Scientist: The target is a DUF4031 domain-containing protein from Myxococcus: MTVYVDQLVPHPPPKDPATRRAGARHGHRWCHLLCDPDGEAELHAMAARIGLKREWFQAPPNASKPHYDLTPPVRADALAWGAVELERDGLRAYFARWNEHLAQRSAQR

The starting nanobody, numbered sequentially, is: QVQLVESGGGLVQAGGSLRLSCAASGFSIKGGMGAWYRQAPGKEREWVAAIAPVGGETKYADSVKGRFTISRDNAKNTVYLQMNSLKPEDTAVYYCYVNSDDVYWGQGTQVTVSA

Predicted complex (target, then binder):
Amino acid sequence: MTVYVDQLVPHPPPKDPATRRAGARHGHRWCHLLCDPDGEAELHAMAARIGLKREWFQAPPNASKPHYDLTPPVRADALAWGAVELERDGLRAYFARWNEHLAQRSAQR
Amino acid sequence: QVQLVESGGGLVQAGGSLRLSCAASGFSIKGGMGAWYRQAPGKEREWVAAIAPVGGETKYADSVKGRFTISRDNAKNTVYLQMNSLKPEDTAVYYCYVNSDDVYWGQGTQVTVSA
């Protein structure tokens, strides 16, 4: 199972105080640590390797998809541990896999 | 004060060994990821090795696999890099890094490997 990072973009500060403090030092640019459907175990394992706290995890209903917020240095940590960078095409494929998964889950309910 | 201090750098002949130490003060490395980065003149800083906070899992850049070993001693609040079979291309400033409740960098220690 693959864990991904997307691109750094400006956005509102996260609610988590430790991540908010780190973001202020890095110009309020953030990205996400992401997984494929059913990949949460691998996501949490990567997060633990790079020193993220489990309570920083975000998932439905509070977020659209499972993820952690990353600052620029922690993004670099994830890449060093084998996370895959998502660019425009990779991000489209990521969304397609999630859309298919969510459609399948709705049909099985 | 909060800091990471590297030591153990120096000049060594190719084939030789060095052991770098990175002592943390003002915060605990327990629960944090440890790592070493390096930067050769005119090149970008590159990751060398990392060690997970728990379980001792390690990861290495391909260029150093089998030659370098990262380790940690949480009781001494210290991260180590054992560098064996050194090559001239290992010449760089080596930087300690810890990601715990915040990100910390050392100031760097020079490693020079002569032919």

Colleague: Every structure and outcome here comes from computational prediction, with nothing measured in an assay.

Scientist: What does Lys59Arg in the binder's CDR2 do?

Colleague: It comes out ahead in the prediction and is carried forward. Like lysine, arginine lies against target Trp81, but it also hydrogen-bonds to the backbone of target Ala80. That extra reach may outweigh the contact binder Pro53 loses with target Ala48.

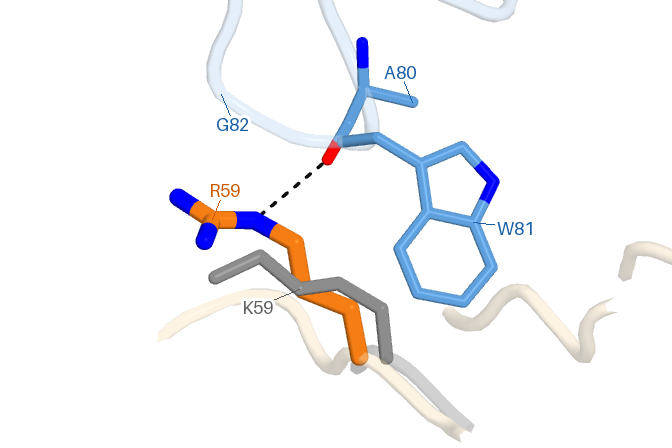
Lys59Arg near target Ala80, Trp81 and Gly82, with the old side chain gray, the new one orange and target residues blue. In every panel, a dashed line is a polar contact in that particular model; a bond that most other predictions lack is treated as absent in the text.

Scientist: And Asn99His + Val103Met in CDR3?

Colleague: This candidate falls far behind the best design so far, with no reliable predicted pose. Asn99 hydrogen-bonds to target Asp77, and Val103 rests on target Pro73. Both replacements are larger and may crowd that helix.

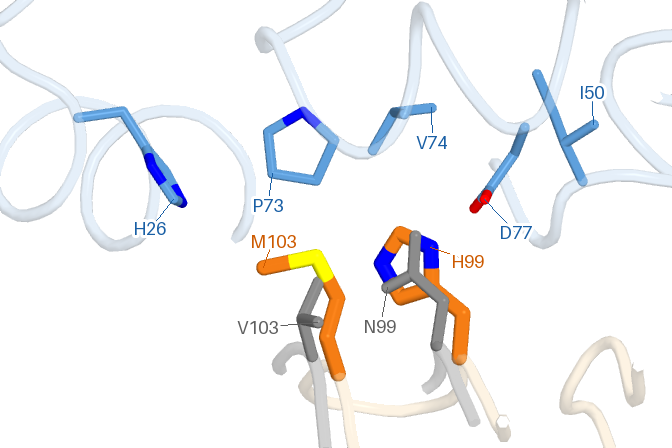
Asn99His + Val103Met near target Ile50, Pro73 and Asp77.

Scientist: What about Tyr97Ile + Asp102Thr, also in CDR3?

Colleague: They are predicted to destabilize the complex severely, leaving its arrangement uncertain. Isoleucine cannot make Tyr97's hydrogen bond to target Asp77, and threonine lacks the charge for Asp102's salt bridge with target Arg25. Either loss could matter.

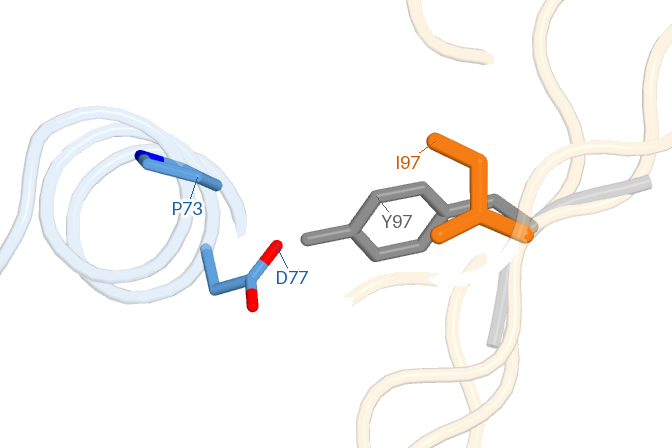
Tyr97Ile overlaid on the earlier pose, near target Pro73 and Asp77.

Scientist: How does Ala52Arg + Pro53Asn fare in CDR2?

Colleague: It is expected to reduce affinity sharply, and no dependable pose emerges. Ala52 touches target Trp81, and Pro53 touches target Arg49. The new arginine may be too big or repel that positive neighbour, while losing proline may loosen the loop.

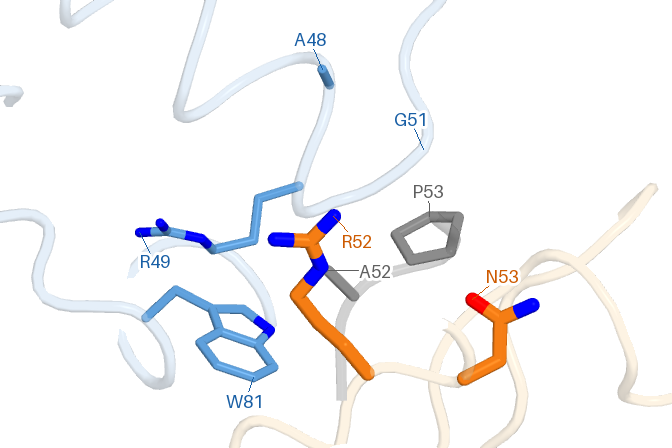
Ala52Arg + Pro53Asn near target Arg49 and Trp81.

Scientist: And Val103Tyr alone?

Colleague: That comes out far behind in the prediction, with the binder's placement unresolved. Valine makes a compact nonpolar contact with target Pro73. I infer there is little room for a ring, which would also fit the earlier methionine result.

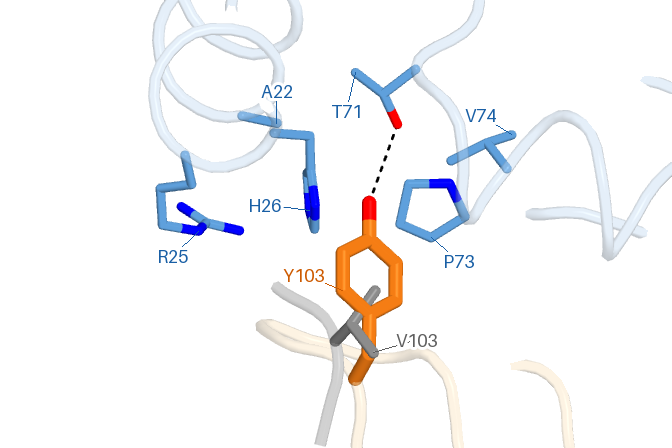
Val103Tyr near target Arg25, His26, Pro73 and Val74.

Scientist: What happens with Met33Arg + Glu57Asp, in CDR1 and CDR2?

Colleague: Affinity is expected to drop steeply, and the pose becomes unreliable. Met33 nestles among target Ile50, Asp77 and Trp81, where a charge may be hard to bury. Glu57 touches target Trp81 and forms a salt bridge with target Arg49, which the shorter aspartate might not reach.

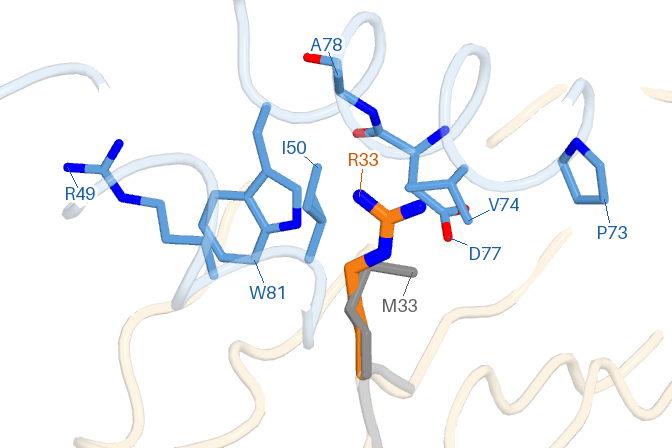
Met33Arg overlaid on the earlier pose, near target Ile50, Asp77 and Trp81.

Scientist: And Val54Thr in CDR2 + Asp102Ala in CDR3?

Colleague: The pair is predicted to stabilize the complex, and both replacements stay. Neither valine nor threonine at 54 keeps a lasting target contact, and Ala102 gives up the salt bridge with target Arg25. The contacts don't explain the gain, but that bridge appears dispensable.

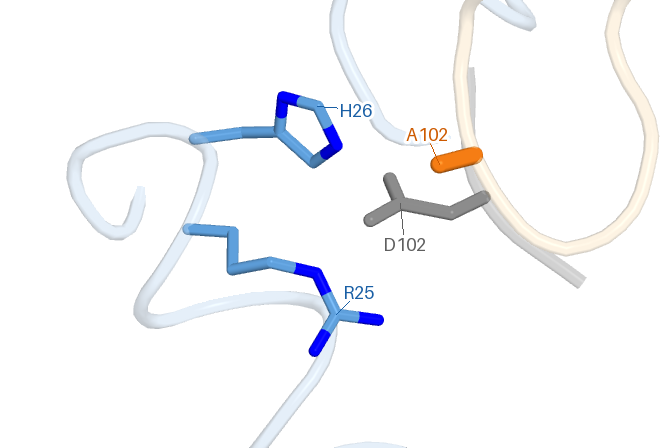
Asp102Ala near target Arg25 and His26.

Scientist: What does Ala50Leu in CDR2 do?

Colleague: It is expected to enhance affinity greatly and joins the best design so far. Alanine touches only target Trp81, whereas leucine reaches target Ala80 too, probably filling a nonpolar gap. Binder Arg59 also gains a hydrogen bond to the backbone of target Trp81.

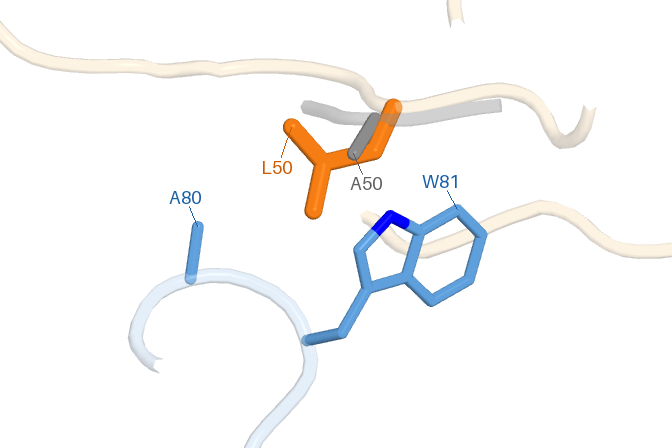
Ala50Leu near target Ala80 and Trp81.

Scientist: And Met33Val + Leu50Ala?

Colleague: The prediction puts this candidate far behind. Valine keeps methionine's contact with target Ile50 but loses target Asp77. Alanine no longer reaches target Ala80, and binder Arg59 loses its bond to the target Trp81 backbone. Undoing the leucine gain could explain much of this, so valine's share is unclear.

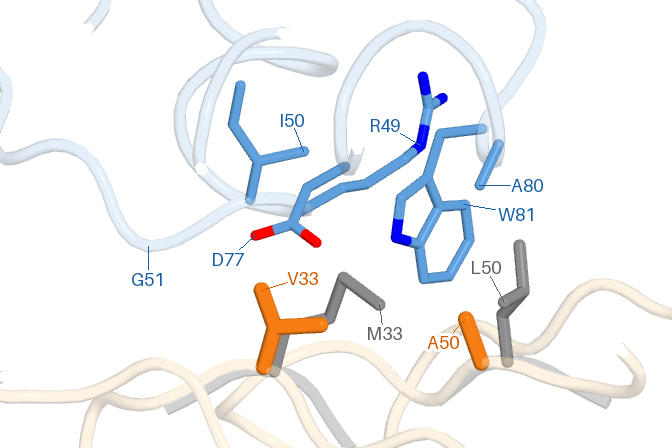
Met33Val + Leu50Ala near target Ile50, Asp77, Ala80 and Trp81.

Scientist: How about Tyr97His?

Colleague: It is expected to reduce affinity, although histidine, like tyrosine, touches and hydrogen-bonds to target Asp77. Binder Asn99 switches its bond from Asp77 to the backbone of target Ile50, binder Tyr37 bonds to Asp77, and binder Met33 reaches target Arg49. These contacts don't clearly explain the decline; perhaps the smaller ring fits less well.

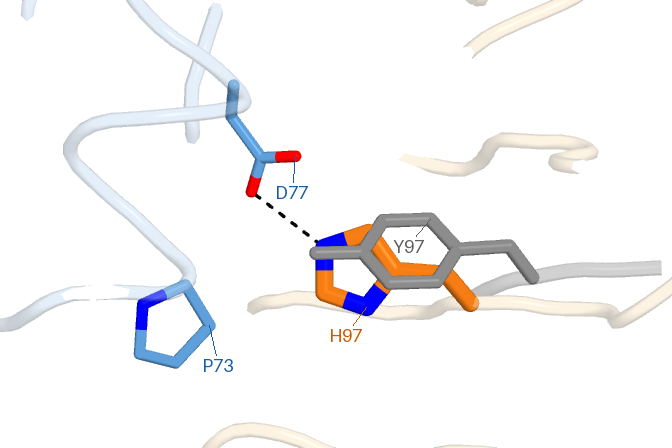
Tyr97His near target Pro73 and Asp77.

Scientist: And Ser28Thr in CDR1?

Colleague: It comes out about level in the prediction, so serine stays. Neither side chain consistently touches the target, and the added methyl group presumably has little to act on.

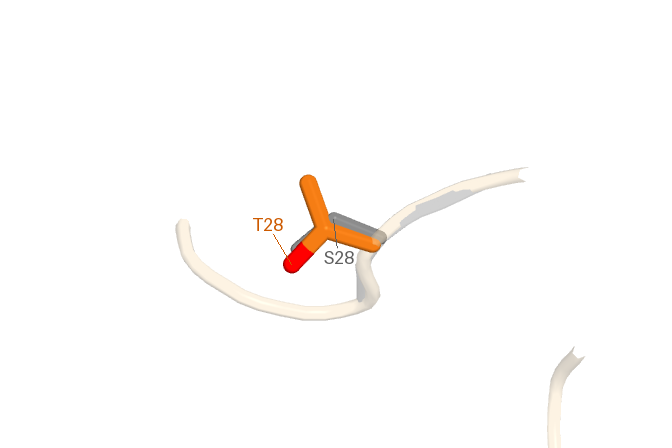
Ser28Thr, with no target residue close enough to draw.

Scientist: What about Thr58Ile + Arg59Gln in CDR2?

Colleague: Together they are predicted to destabilize the complex heavily, with no trustworthy pose. Thr58 only grazes target Trp81, whereas Arg59 lies against it and bonds to its backbone. The shorter, neutral glutamine may miss those contacts, though isoleucine could contribute.

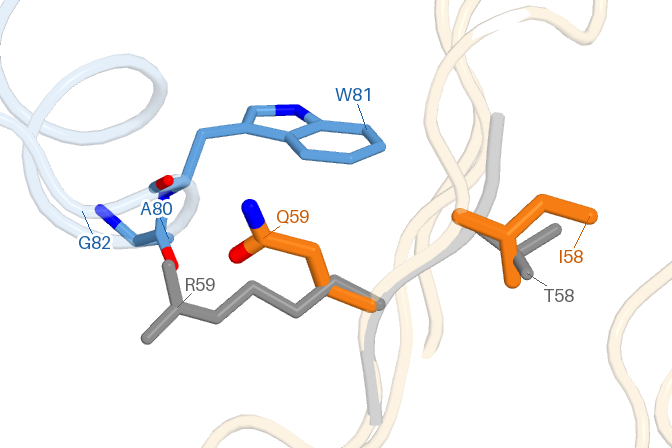
Thr58Ile + Arg59Gln overlaid on the earlier pose, near target Ala80, Trp81 and Gly82.

Scientist: And Leu50Phe + Tyr97Asp?

Colleague: This candidate lands far behind, and the prediction cannot place it reliably. Phenylalanine may overfill leucine's space beside target Ala80 and Trp81. Aspartate would swap tyrosine's hydrogen bond for a negative charge facing target Asp77. Either could be responsible.

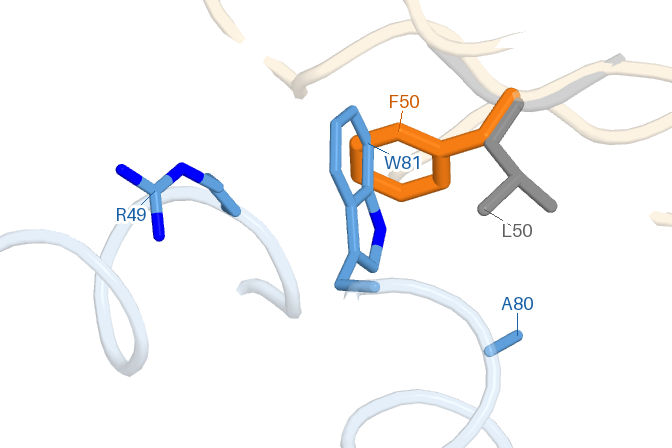
Leu50Phe overlaid on the earlier pose, near target Arg49, Ala80 and Trp81.

Scientist: What does Tyr97Asn do alone?

Colleague: A large loss of affinity is expected, and the pose is in doubt. Asparagine can donate hydrogen bonds but may be too short to reach target Asp77 as tyrosine does. Since only histidine preserves a pose among the replacements here, an aromatic donor seems preferred.

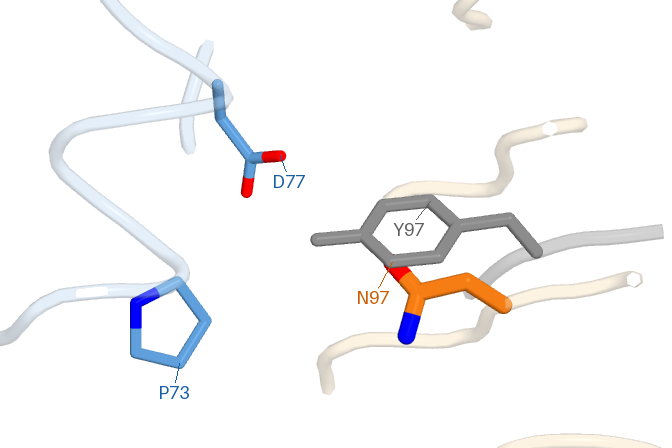
Tyr97Asn near target Pro73 and Asp77.

Scientist: And Ala52Gln?

Colleague: It is predicted to destabilize the complex strongly, with no settled arrangement. Alanine's methyl group sits against target Trp81. The space probably cannot take a long polar side chain, consistent with the arginine candidate.

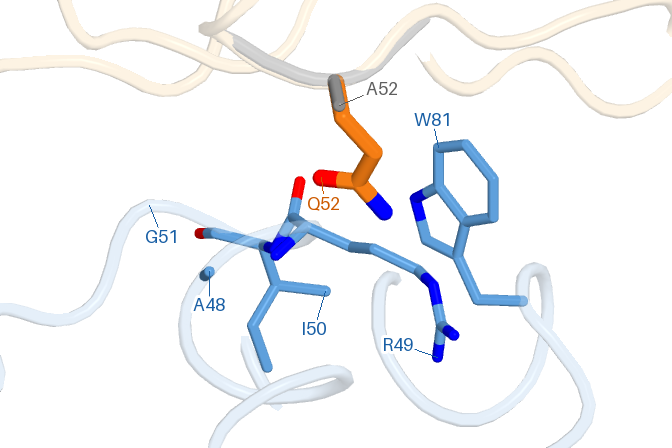
Ala52Gln overlaid on the earlier pose, near target Arg49, Ile50 and Trp81.

Scientist: How does Glu57Pro + Arg59Lys fare?

Colleague: It comes out far behind in the prediction, without a credible pose. Proline cannot form Glu57's salt bridge with target Arg49 and may distort the backbone. Lysine may lose arginine's bond to the target Trp81 backbone. The starting design holds a pose with lysine, so I suspect proline more, though it isn't isolated.

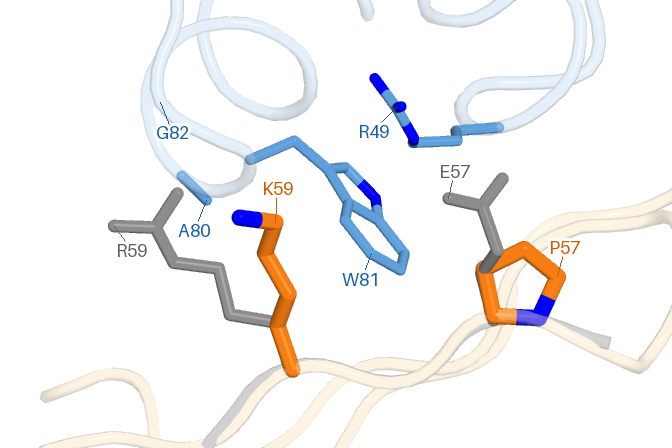
Glu57Pro + Arg59Lys overlaid on the earlier pose, near target Arg49 and Trp81.

Scientist: And Ala52Gly + Asn99Ser?

Colleague: These are expected to reduce affinity markedly, and the binder's position is again uncertain. Glycine removes the methyl group touching target Trp81, while serine may fall short of Asn99's hydrogen bond to target Asp77. Their effects can't be separated.

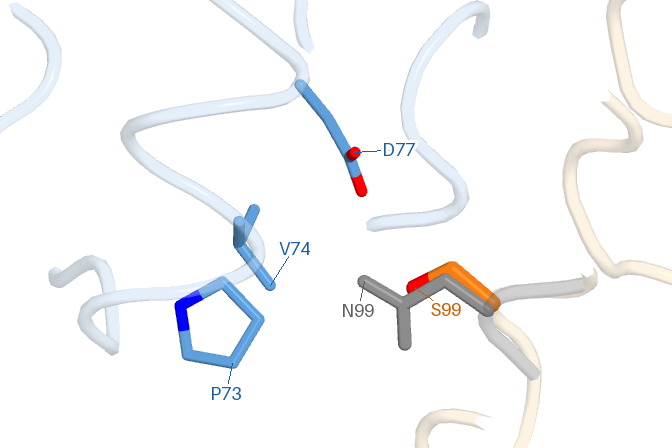
Asn99Ser near target Pro73, Val74 and Asp77.

Scientist: Which design is best overall?

Colleague: The one carrying Ala50Leu + Val54Thr + Lys59Arg + Asp102Ala. It comes out far ahead of the start, with a confidently predicted interface: QVQLVESGGGLVQAGGSLRLSCAASGFSIKGGMGAWYRQAPGKEREWVALIAPTGGETRYADSVKGRFTISRDNAKNTVYLQMNSLKPEDTAVYYCYVNSDAVYWGQGTQVTVSA

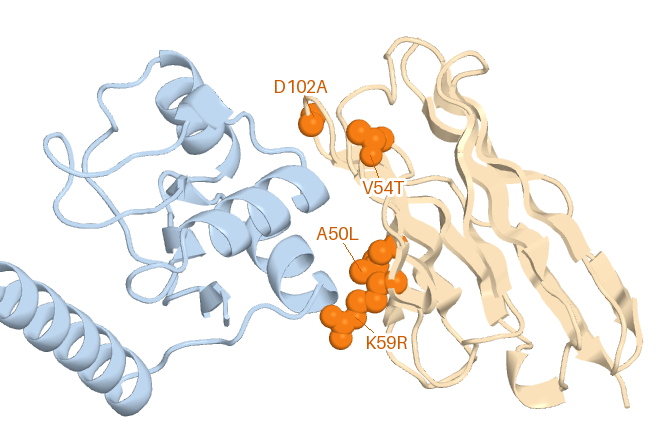
The final complex, with the target pale blue, the binder pale orange and side chains that differ from the start as orange spheres.

Scientist: So what does this target want from a binder?

Colleague: The predictions favor close nonpolar packing around target Ala80 and Trp81, supplied by binder Trp47, Leu50 and the small Ala52, with Arg59 adding a backbone hydrogen bond. Target Asp77 is best served by hydrogen-bond donors, the aromatic Tyr97 and the amide of Asn99. Binder Glu57 offers a negative charge to target Arg49, with Pro53 alongside. The flexible, nonpolar Met33 covers target Ile50, and the compact Val103 meets target Pro73.

They argue against enlarging binder positions 52 or 103, or shortening 50 or 97. Support for keeping 33, 53, 57 and 99 is less direct, because those change only in pairs. The salt bridge to target Arg25 appears unnecessary.